The nanobody covered one face of a helix on NADPH dehydrogenase from Anaeramoeba flamelloides, along with the loop that follows it and a neighbouring loop and strand. This surface mixed small nonpolar side chains with acidic and basic ones.

Target sequence, possibly a single domain: MFLINRGVSSLNKENIMENGPYKNKKAILSLSTGGQKLMYENKGVNGDISKILYPITFGTLYYSGFQVFRPCCHFGAAHSDKLGKQYIEAWKVRLTSILNNENINLIEFNTTEKYENGILKSETDQINFNNFVKKKK

Starting nanobody: QVQLVESGGGLVRPGGSLRLSCAASGSIVSDLIIGWYRQAPGKQRELVARILRNGKTDYADSVKGRFTISRDNAKNAVYLQMNSLKPEDTAVYYCNALDTKGGDILYWGQGTQVTVSS

Predicted starting complex, target first:
């Protein structure tokens, strides 16, 4: 377990999330799994990958101010050199997009005004962890 | 499930022109980052041109000023206009696409042969 803002239970909204010290910085996770994509969905044995990564994407990166992109997930990175080369090329393309200021697939996390005392004010702002999108009702 | 079909290859004399087409299905072309690559016999596959979703383009130094990549959303296709062709442009040309909405899956077309010869 790790904490970036340990002891910030009386949160100062002026120095977290959209107001954090790393605002205007971009972040993306790149990861590989042995298991197939379906194993990391809501019914999969490993659970929804977006929930698994939330302590990092939200709790570490977004909370510190980063603009966080949808992680680059290379599911089933098994024993194929051809699949590995495909993943490397896809990663290069994704980085080229980000470096050219394409903000496509930025995760739309809630800003500080959506919370009161660390608790989400409205259920309609609840994050749909499938694909890192806000829940709509 | 994005499918890409290249067309427009053929035999052309040096100094001639060809227009390659990359027709996309299973996704709209404006959701894709599309690149043209080529592979000559005995050589590594190389990037020739790429068009980003925001319209920015990038070219290999060997083709700058001669080749132009463009996107036609109405036809759901990307084109590579190749002018002032040289024998060293002879290769199999491939398009690929990264689907930025569905994950980081890279799709390839089957390739089209371009031969520049007298």
């Amino acid at each position: 377990m790790f904490l970036i803002n340990r002891g910030v239970s009386s949160l100062n909204k002026e120095n977290i999330m959209e107001n954090g010290p790393y605002k205007n910085k971009k972040a993306i996770l790149s990861l590989s799994t042995g298991g197939q994509k379906l194993m990391y969905e809501n019914k999969g044995v490993n659970g929804d990958i977006s929930k698994i990564l939330y302590p990092i994407t939200f709790g570490t990166l977004y909370y510190s101010g980063f603009q966080v992109f949808r992680p680059c997930c290379h599911f089933g990175a098994a024993h194929s050199d051809k699949l590995g080369k495909q993943y490397i090329e896809a990663w290069k393309v994704r980085l080229t997009s980000i470096l050219n200021n394409e903000n496509i697939n930025l995760i739309e996390f809630n800003t500080t005004e959506k919370y009161e005392n660390g608790i989400l004010k409205s259920e309609t702002d609840q994050i749909n962890f499938n694909n890192f999108v806000k829940k709509k009702k | 499930q994005v499918q890409l079909v290249e067309s427009g290859g053929g035999l052309v004399r040096p100094g001639g022109s060809l227009r390659l087409s990359c027709a996309a299905s299973g996704s709209i072309v404006s959701d894709l980052i599309i690149g043209w690559y080529r592979q000559a016999p005995g050589k590594q596959r190389e990037l020739v041109a790429r068009i980003l979703r925001n319209g920015k383009t990038d070219y290999a130094d060997s083709v700058k000023g001669r080749f132009t990549i463009s996107r036609d959303n109405a036809k759901n296709a990307v084109y590579l206009q190749m002018n002032s062709l040289k024998p060293e442009d002879t290769a199999v040309y491939y398009c690929n696409a990264l689907d930025t909405k569905g994950g980081d899956i890279l799709y390839w077309g089957q390739g089209t042969q371009v031969t520049v010869s007298s």

Residues were numbered sequentially along each chain, without an antibody numbering scheme. The target's helix presented Gln86, Glu89, Ala90, Val93 and Arg94, and led on to Asn100, Glu102 and Ile104, while Arg70 and Cys72 lay alongside. Each step mutated the parent sequence, meaning the best binder so far, and was compared with it. All structures and outcomes were computed, and none was checked by experiment.

## Step 1: L52K and K56S

In the binder's CDR2, Leu52 rested against target Asn100 and Glu102, and Lys56 also touched Asn100. Changing them to lysine and serine was predicted to be very harmful. No reliable binding pose emerged, perhaps because a nonpolar contact became charged while its neighbour was shortened. The starting sequence remained the parent.

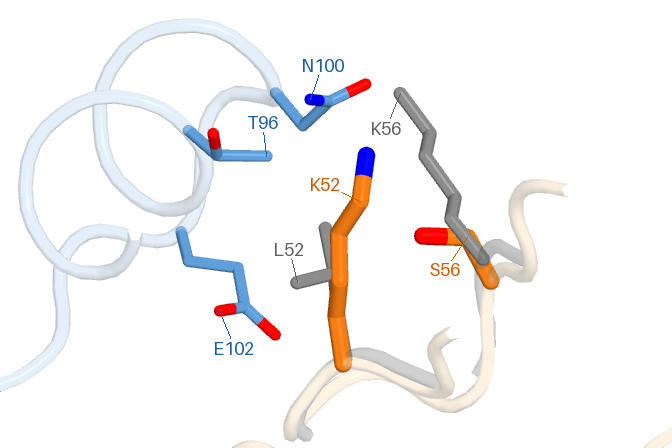
L52K and K56S are overlaid on the parent's pose near target Thr96, Asn100 and Glu102, with old side chains in gray, new ones in orange and target residues in blue. Only one of the repeated predictions is pictured each time, with dashes for its possible hydrogen bonds; a bond that most other predictions lack is treated as absent in the text.

## Step 2: L52V and L98V

Valine replaced both Leu52, beside target Asn100 and Glu102, and CDR3's Leu98, which lay on target Ala90, Val93 and Arg94. The variant was far less likely to bind, by the model, and was dropped. Its placement was uncertain. Valine is nonpolar but shorter than leucine, so either position may have lost reach.

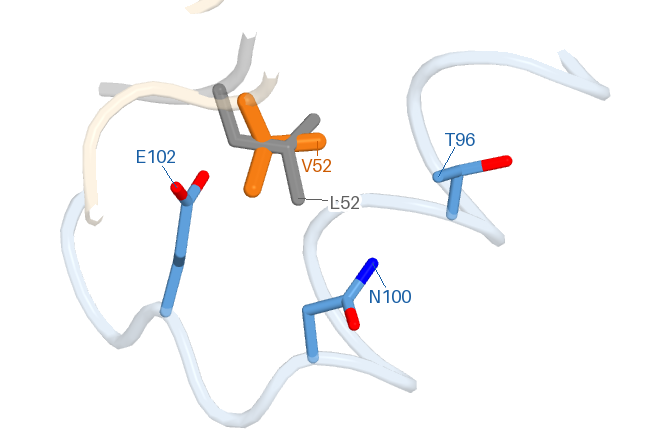
L52V is shown with target Thr96, Asn100 and Glu102.

## Step 3: L52F and L106N

Binder Leu52 grew to phenylalanine next to target Asn100 and Glu102, while Leu106, which covered target Glu89 and Ala90 from CDR3, became asparagine. The pair was expected to reduce affinity sharply and was discarded. The model found no convincing complex. Added bulk at 52 or lost nonpolar contact at 106 could have been responsible.

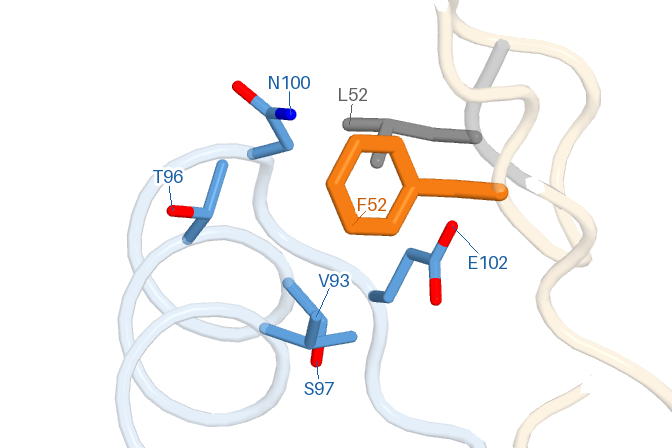
L52F is shown among target Val93, Thr96, Ser97, Asn100 and Glu102.

## Step 4: L98Y and L106E

These binder leucines shared the target helix, Leu98 over Ala90, Val93 and Arg94, and Leu106 over Glu89 and Ala90. Tyrosine and glutamate in their places were predicted to be very harmful, leaving the parent unchanged. No dependable pose formed. The glutamate may have been repelled by target Glu89, or the tyrosine may have fitted poorly.

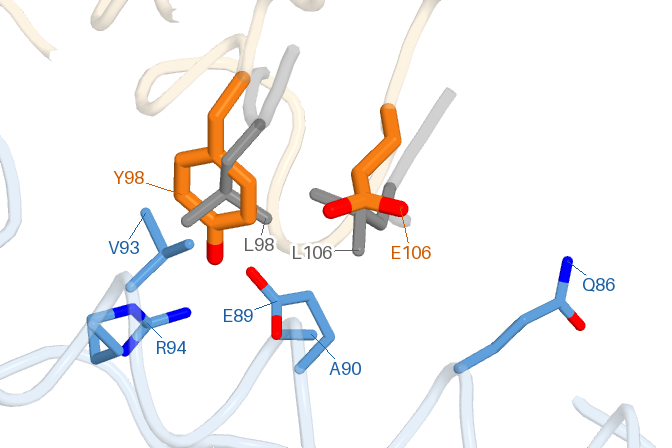
L98Y and L106E are drawn with target Gln86, Glu89, Ala90, Val93 and Arg94.

## Step 5: I33D and L52P

Ile33 in CDR1, which touched target Val93, became aspartate, and Leu52, against target Asn100 and Glu102, became proline. By the model, binding was much less likely, and neither mutation was kept. The nanobody had no clear position on the target. A charge is a poor partner for valine, and proline may also have distorted CDR2.

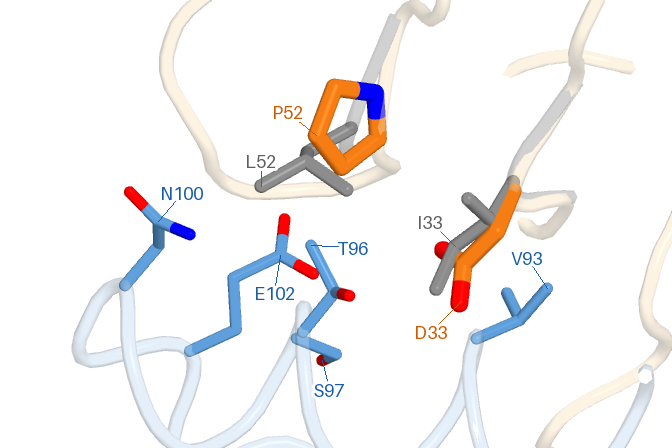
I33D and L52P are overlaid on the parent's pose near target Val93, Asn100 and Glu102.

## Step 6: L52Q and D104G

Glutamine took over from Leu52 at target Asn100 and Glu102. Glycine replaced CDR3's Asp104, which touched target Cys72 and formed a salt bridge with Arg94. A large drop in affinity was expected, so the parent stood. The complex could not be placed reliably. Glycine cannot supply that salt bridge, though a more polar residue at 52 may also have mattered.

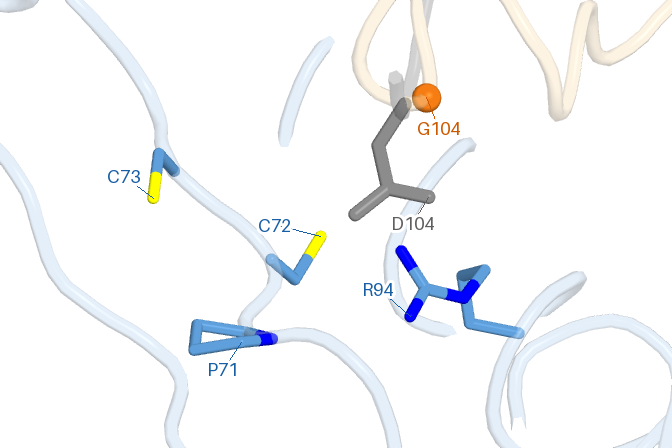
D104G is shown beside target Pro71, Cys72, Cys73 and Arg94.

## Step 7: R50K and L106F

Arg50 in CDR2 made a salt bridge with target Glu89, and binder Leu106 lay against Glu89 and Ala90. They became lysine and phenylalanine, a combination predicted to be very harmful and set aside. No trustworthy pose remained. Lysine preserved the charge, so its shorter reach or the bulk of the ring at 106 were plausible causes.

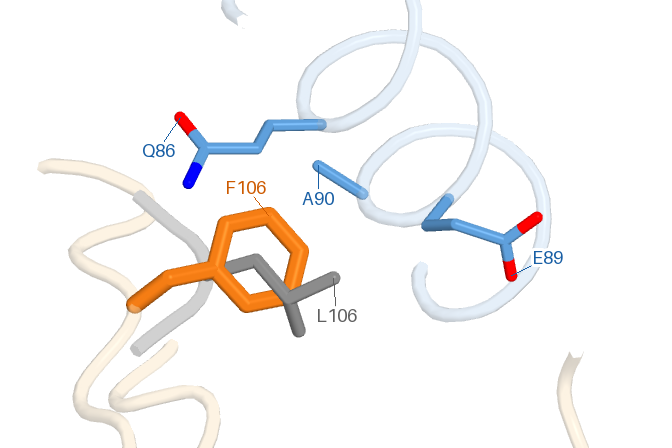
L106F is shown with target Gln86, Glu89 and Ala90.

## Step 8: L98V and G103R

Binder Leu98, on target Ala90, Val93 and Arg94, was shortened to valine, and Gly103, which had no consistent contact, became arginine. This was predicted to be harmless, but without a gain it was not adopted.

Val98 reached only target Val93, and Arg103 lay against target Lys37 despite their like charges. Binder Gly102 gained a backbone hydrogen bond to target Arg70, while Asp104 left target Cys72. Gains and losses may have cancelled. That Val98 was tolerated here cast suspicion on L52V in step 2.

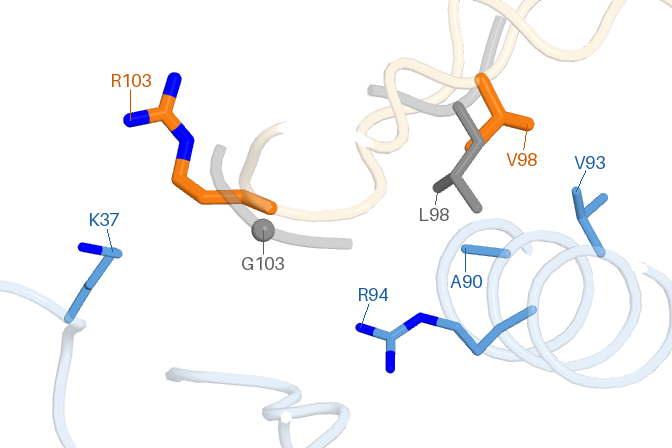
L98V and G103R are drawn with target Lys37, Ala90, Val93 and Arg94.

## Step 9: G103V and L106Y

Valine replaced Gly103, which had no regular partner on the target, and tyrosine replaced Leu106 over target Glu89 and Ala90. The model rated the variant far less likely to bind, and it was abandoned. Its pose was uncertain. As in step 7, a ring at 106 may have been too bulky, although valine could also have strained CDR3.

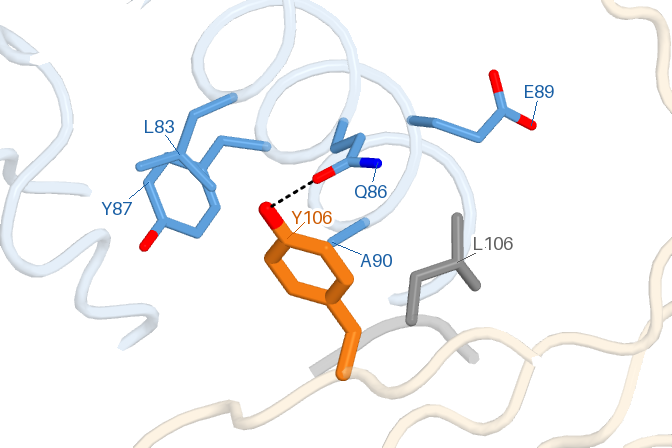
L106Y is shown near target Gln86, Glu89 and Ala90.

## Step 10: D58L and G102D

Asp58 in CDR2, with no lasting target contact, became leucine. Gly102 in CDR3, which just grazed target Arg70, became aspartate. Together they were expected to enhance affinity, and the variant became the parent sequence.

Leu58 brushed target Thr96 and Asn100, and Asp102 lightly touched target Lys37. Such faint contacts explained little, though an acid near a lysine and one fewer charge beside the helix could each have helped.

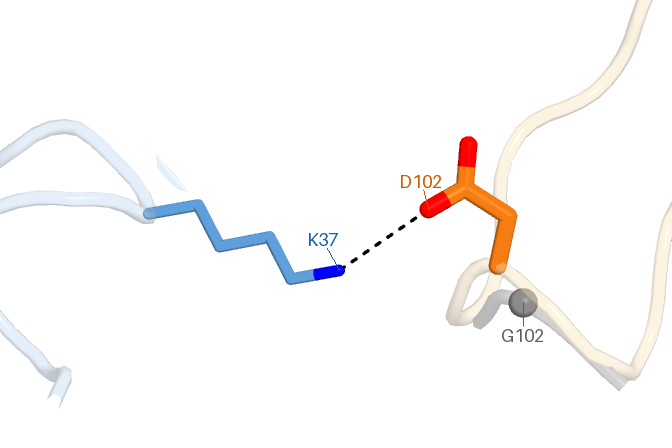
G102D is shown with target Lys37.

## Step 11: N54Q and L106I

Binder Asn54 touched target Glu102 and shared a backbone hydrogen bond with it. In this parent, Leu106 lay on target Gln86, Glu89 and Ala90, with a backbone hydrogen bond to Gln86. Glutamine and isoleucine in their places were predicted to be harmless, with no advantage, and were not retained.

Gln54 kept its hold on Glu102 and also reached target Ile104, while Ile106 kept only Glu89 and Ala90. Binder Arg50 left target Val93 and regained its salt bridge with Glu89. Both mutations preserved the side chain's character, which probably limited their effect.

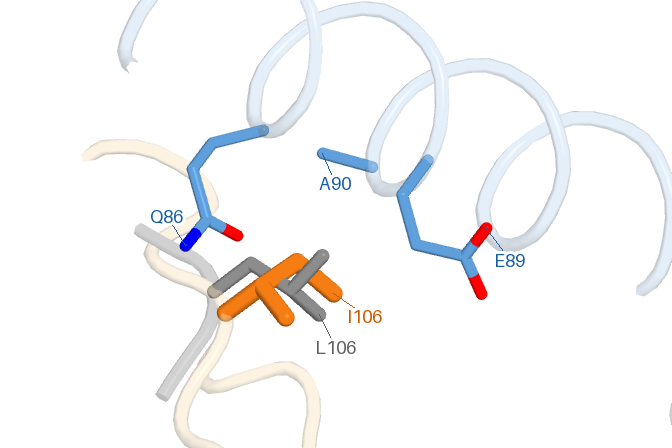
L106I is shown against target Gln86, Glu89 and Ala90.

## Step 12: L52F and G103T

Phenylalanine again replaced Leu52 at target Asn100 and Glu102, now with threonine for Gly103, which in this parent skimmed target Arg70. The pair was expected to reduce affinity and was not carried forward.

Phe52 met target Thr96, Ser97 and Glu102 but lost Asn100. Thr103 touched and hydrogen-bonded to target Arg94, and binder Leu106 no longer packed against target Gln86. The new contacts may have come at the price of a poorer overall fit.

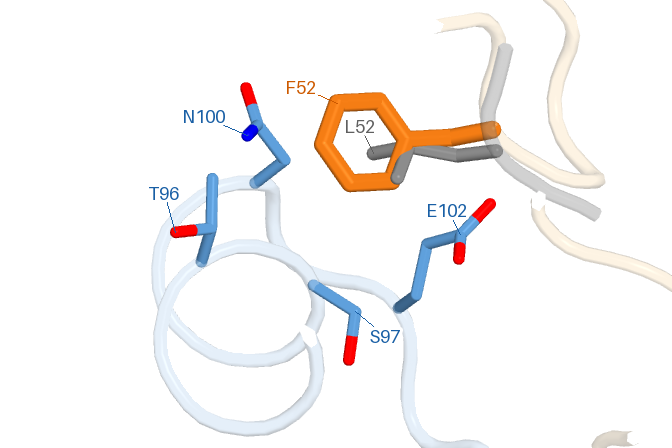
L52F is shown with target Thr96, Ser97, Asn100 and Glu102.

## Step 13: I33W and R50F

Binder Ile33 and Arg50 both leaned on target Val93 in this parent. They became tryptophan and phenylalanine, which together were predicted to be helpful, making this the new parent sequence.

Trp33 spread across target Val93, Ser97 and Ile104 and hydrogen-bonded to Glu102. Phe50 covered target Val93 and Thr96, and Leu52 also reached Thr96. Binder Tyr37 lost its hydrogen bond and packing with target Glu89, and binder Thr100 lost a backbone hydrogen bond to target Arg70. Broader coverage of the helix by the rings probably outweighed these losses, though neither mutation was tested alone.

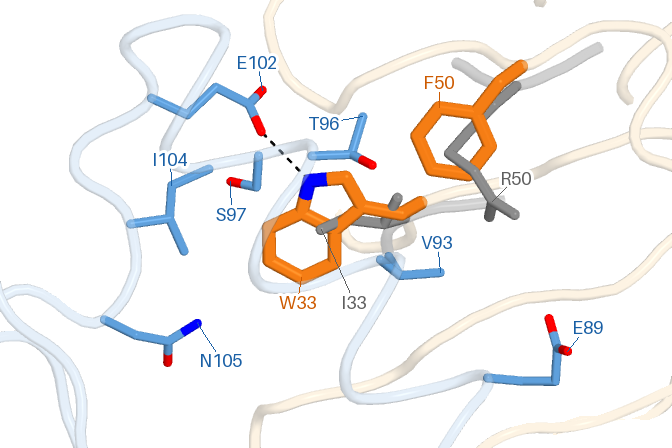
I33W and R50F are drawn with target Val93, Thr96, Ser97, Glu102 and Ile104.

## Step 14: R53M and L98Y

Methionine replaced CDR2's Arg53, which lay on target Ile104 and made a backbone hydrogen bond to Glu102. Tyrosine replaced Leu98 over target Ala90, Val93 and Arg94. Affinity was expected to fall steeply, and the variant was rejected.

Both new residues kept the old contacts. Elsewhere, binder Phe50 left target Thr96, and the hydrogen bonds from binder Thr100 to target Asn105 and from binder Trp108 to target Gln86 disappeared. The larger tyrosine may have shifted the nanobody, or Arg53's charge may have been missed near target Glu102.

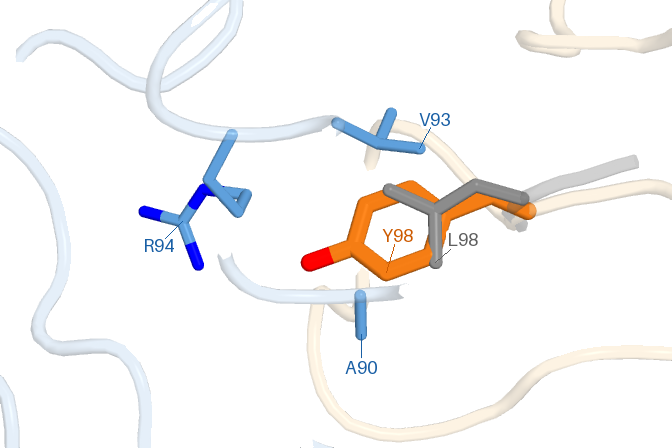
L98Y is shown over target Ala90, Val93 and Arg94.

## Step 15: R53G and L58M

Binder Arg53, at target Glu102 and Ile104, became glycine, and Leu58, in faint contact with target Thr96 and Asn100, became methionine. This variant was much less likely to bind, by the model, so the parent stayed. No credible pose was found. Glycine seemed the likelier cause, since it removed a charged, packing side chain and could loosen CDR2.

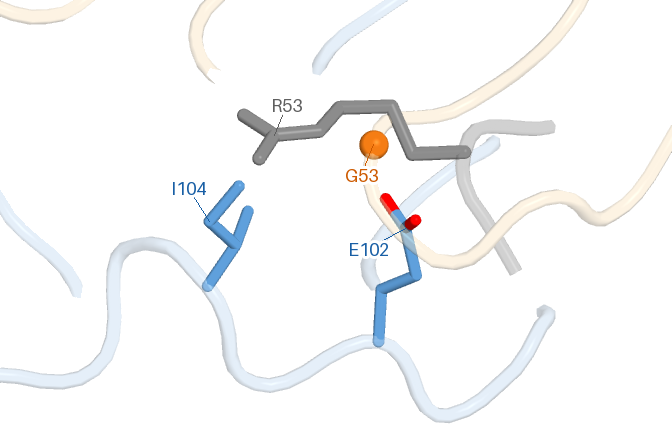
R53G is shown beside target Glu102 and Ile104.

## Step 16: W33H and L106H

Histidine replaced Trp33, which spanned target Val93, Ser97 and Ile104 and hydrogen-bonded to Glu102. It also replaced Leu106, which touched target Gln86 and Glu89 and made a backbone hydrogen bond to Gln86. The result was predicted to be very harmful and was not kept. The model could not settle on a pose. Histidine is smaller than tryptophan and more polar than either original residue, so both sites may have suffered.

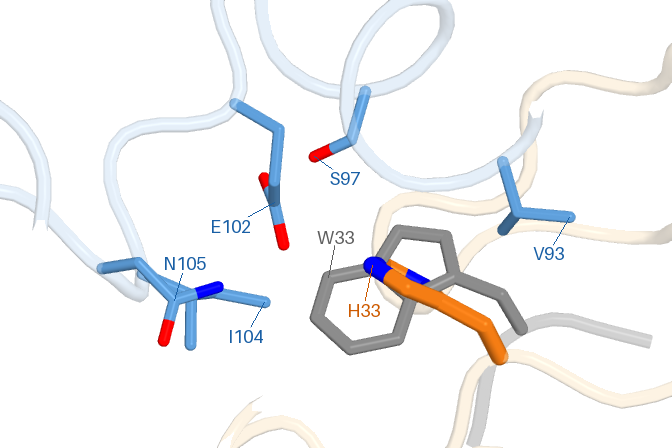
W33H is shown among target Val93, Ser97, Glu102, Ile104 and Asn105.

## The resulting design

The best design came from step 13 and carried I33W, R50F, D58L and G102D. It was far more likely to bind than the starting nanobody, by the model, and its interface was predicted with confidence.

Final nanobody: QVQLVESGGGLVRPGGSLRLSCAASGSIVSDLWIGWYRQAPGKQRELVAFILRNGKTLYADSVKGRFTISRDNAKNAVYLQMNSLKPEDTAVYYCNALDTKDGDILYWGQGTQVTVSS

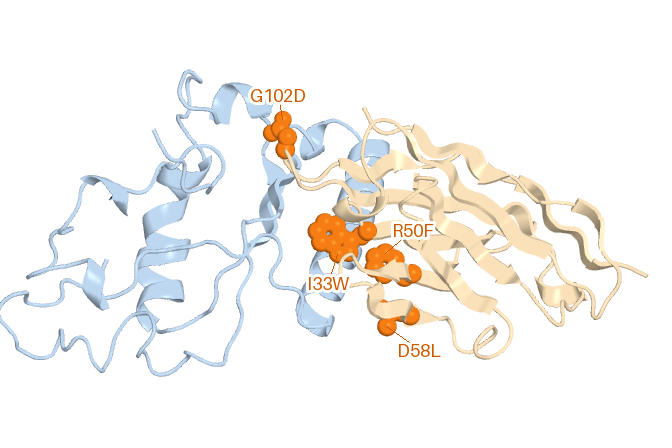
The final complex is shown with the target in pale blue, the binder in pale orange and the side chains that differ from the start as orange spheres.

## What the target wanted

The predictions favored nonpolar cover over the target helix around Val93, with binder Trp33 and Phe50 as broad rings and leucines at 52, 98 and 106. Valine at 98 and isoleucine at 106 were tolerated in the pairs tested.

Polar contacts framed this core. In the final model, binder Asp102 formed a salt bridge with target Lys37, and Asp104 did so with target Arg70 and Arg94. Binder Arg53 and Asn54 held target Glu102 through backbone hydrogen bonds, while Lys56, Thr100 and Trp108 hydrogen-bonded to target Asn100, Asn105 and Gln86, respectively. The starting salt bridge to target Glu89 appeared dispensable.

The predictions argued against replacing binder Leu52 or Arg53, removing the acid at 104, or placing tyrosine at 98, aromatic or polar residues at 106, or aspartate or histidine at 33. Because mutations always came in pairs, these preferences remained inferences about individual positions.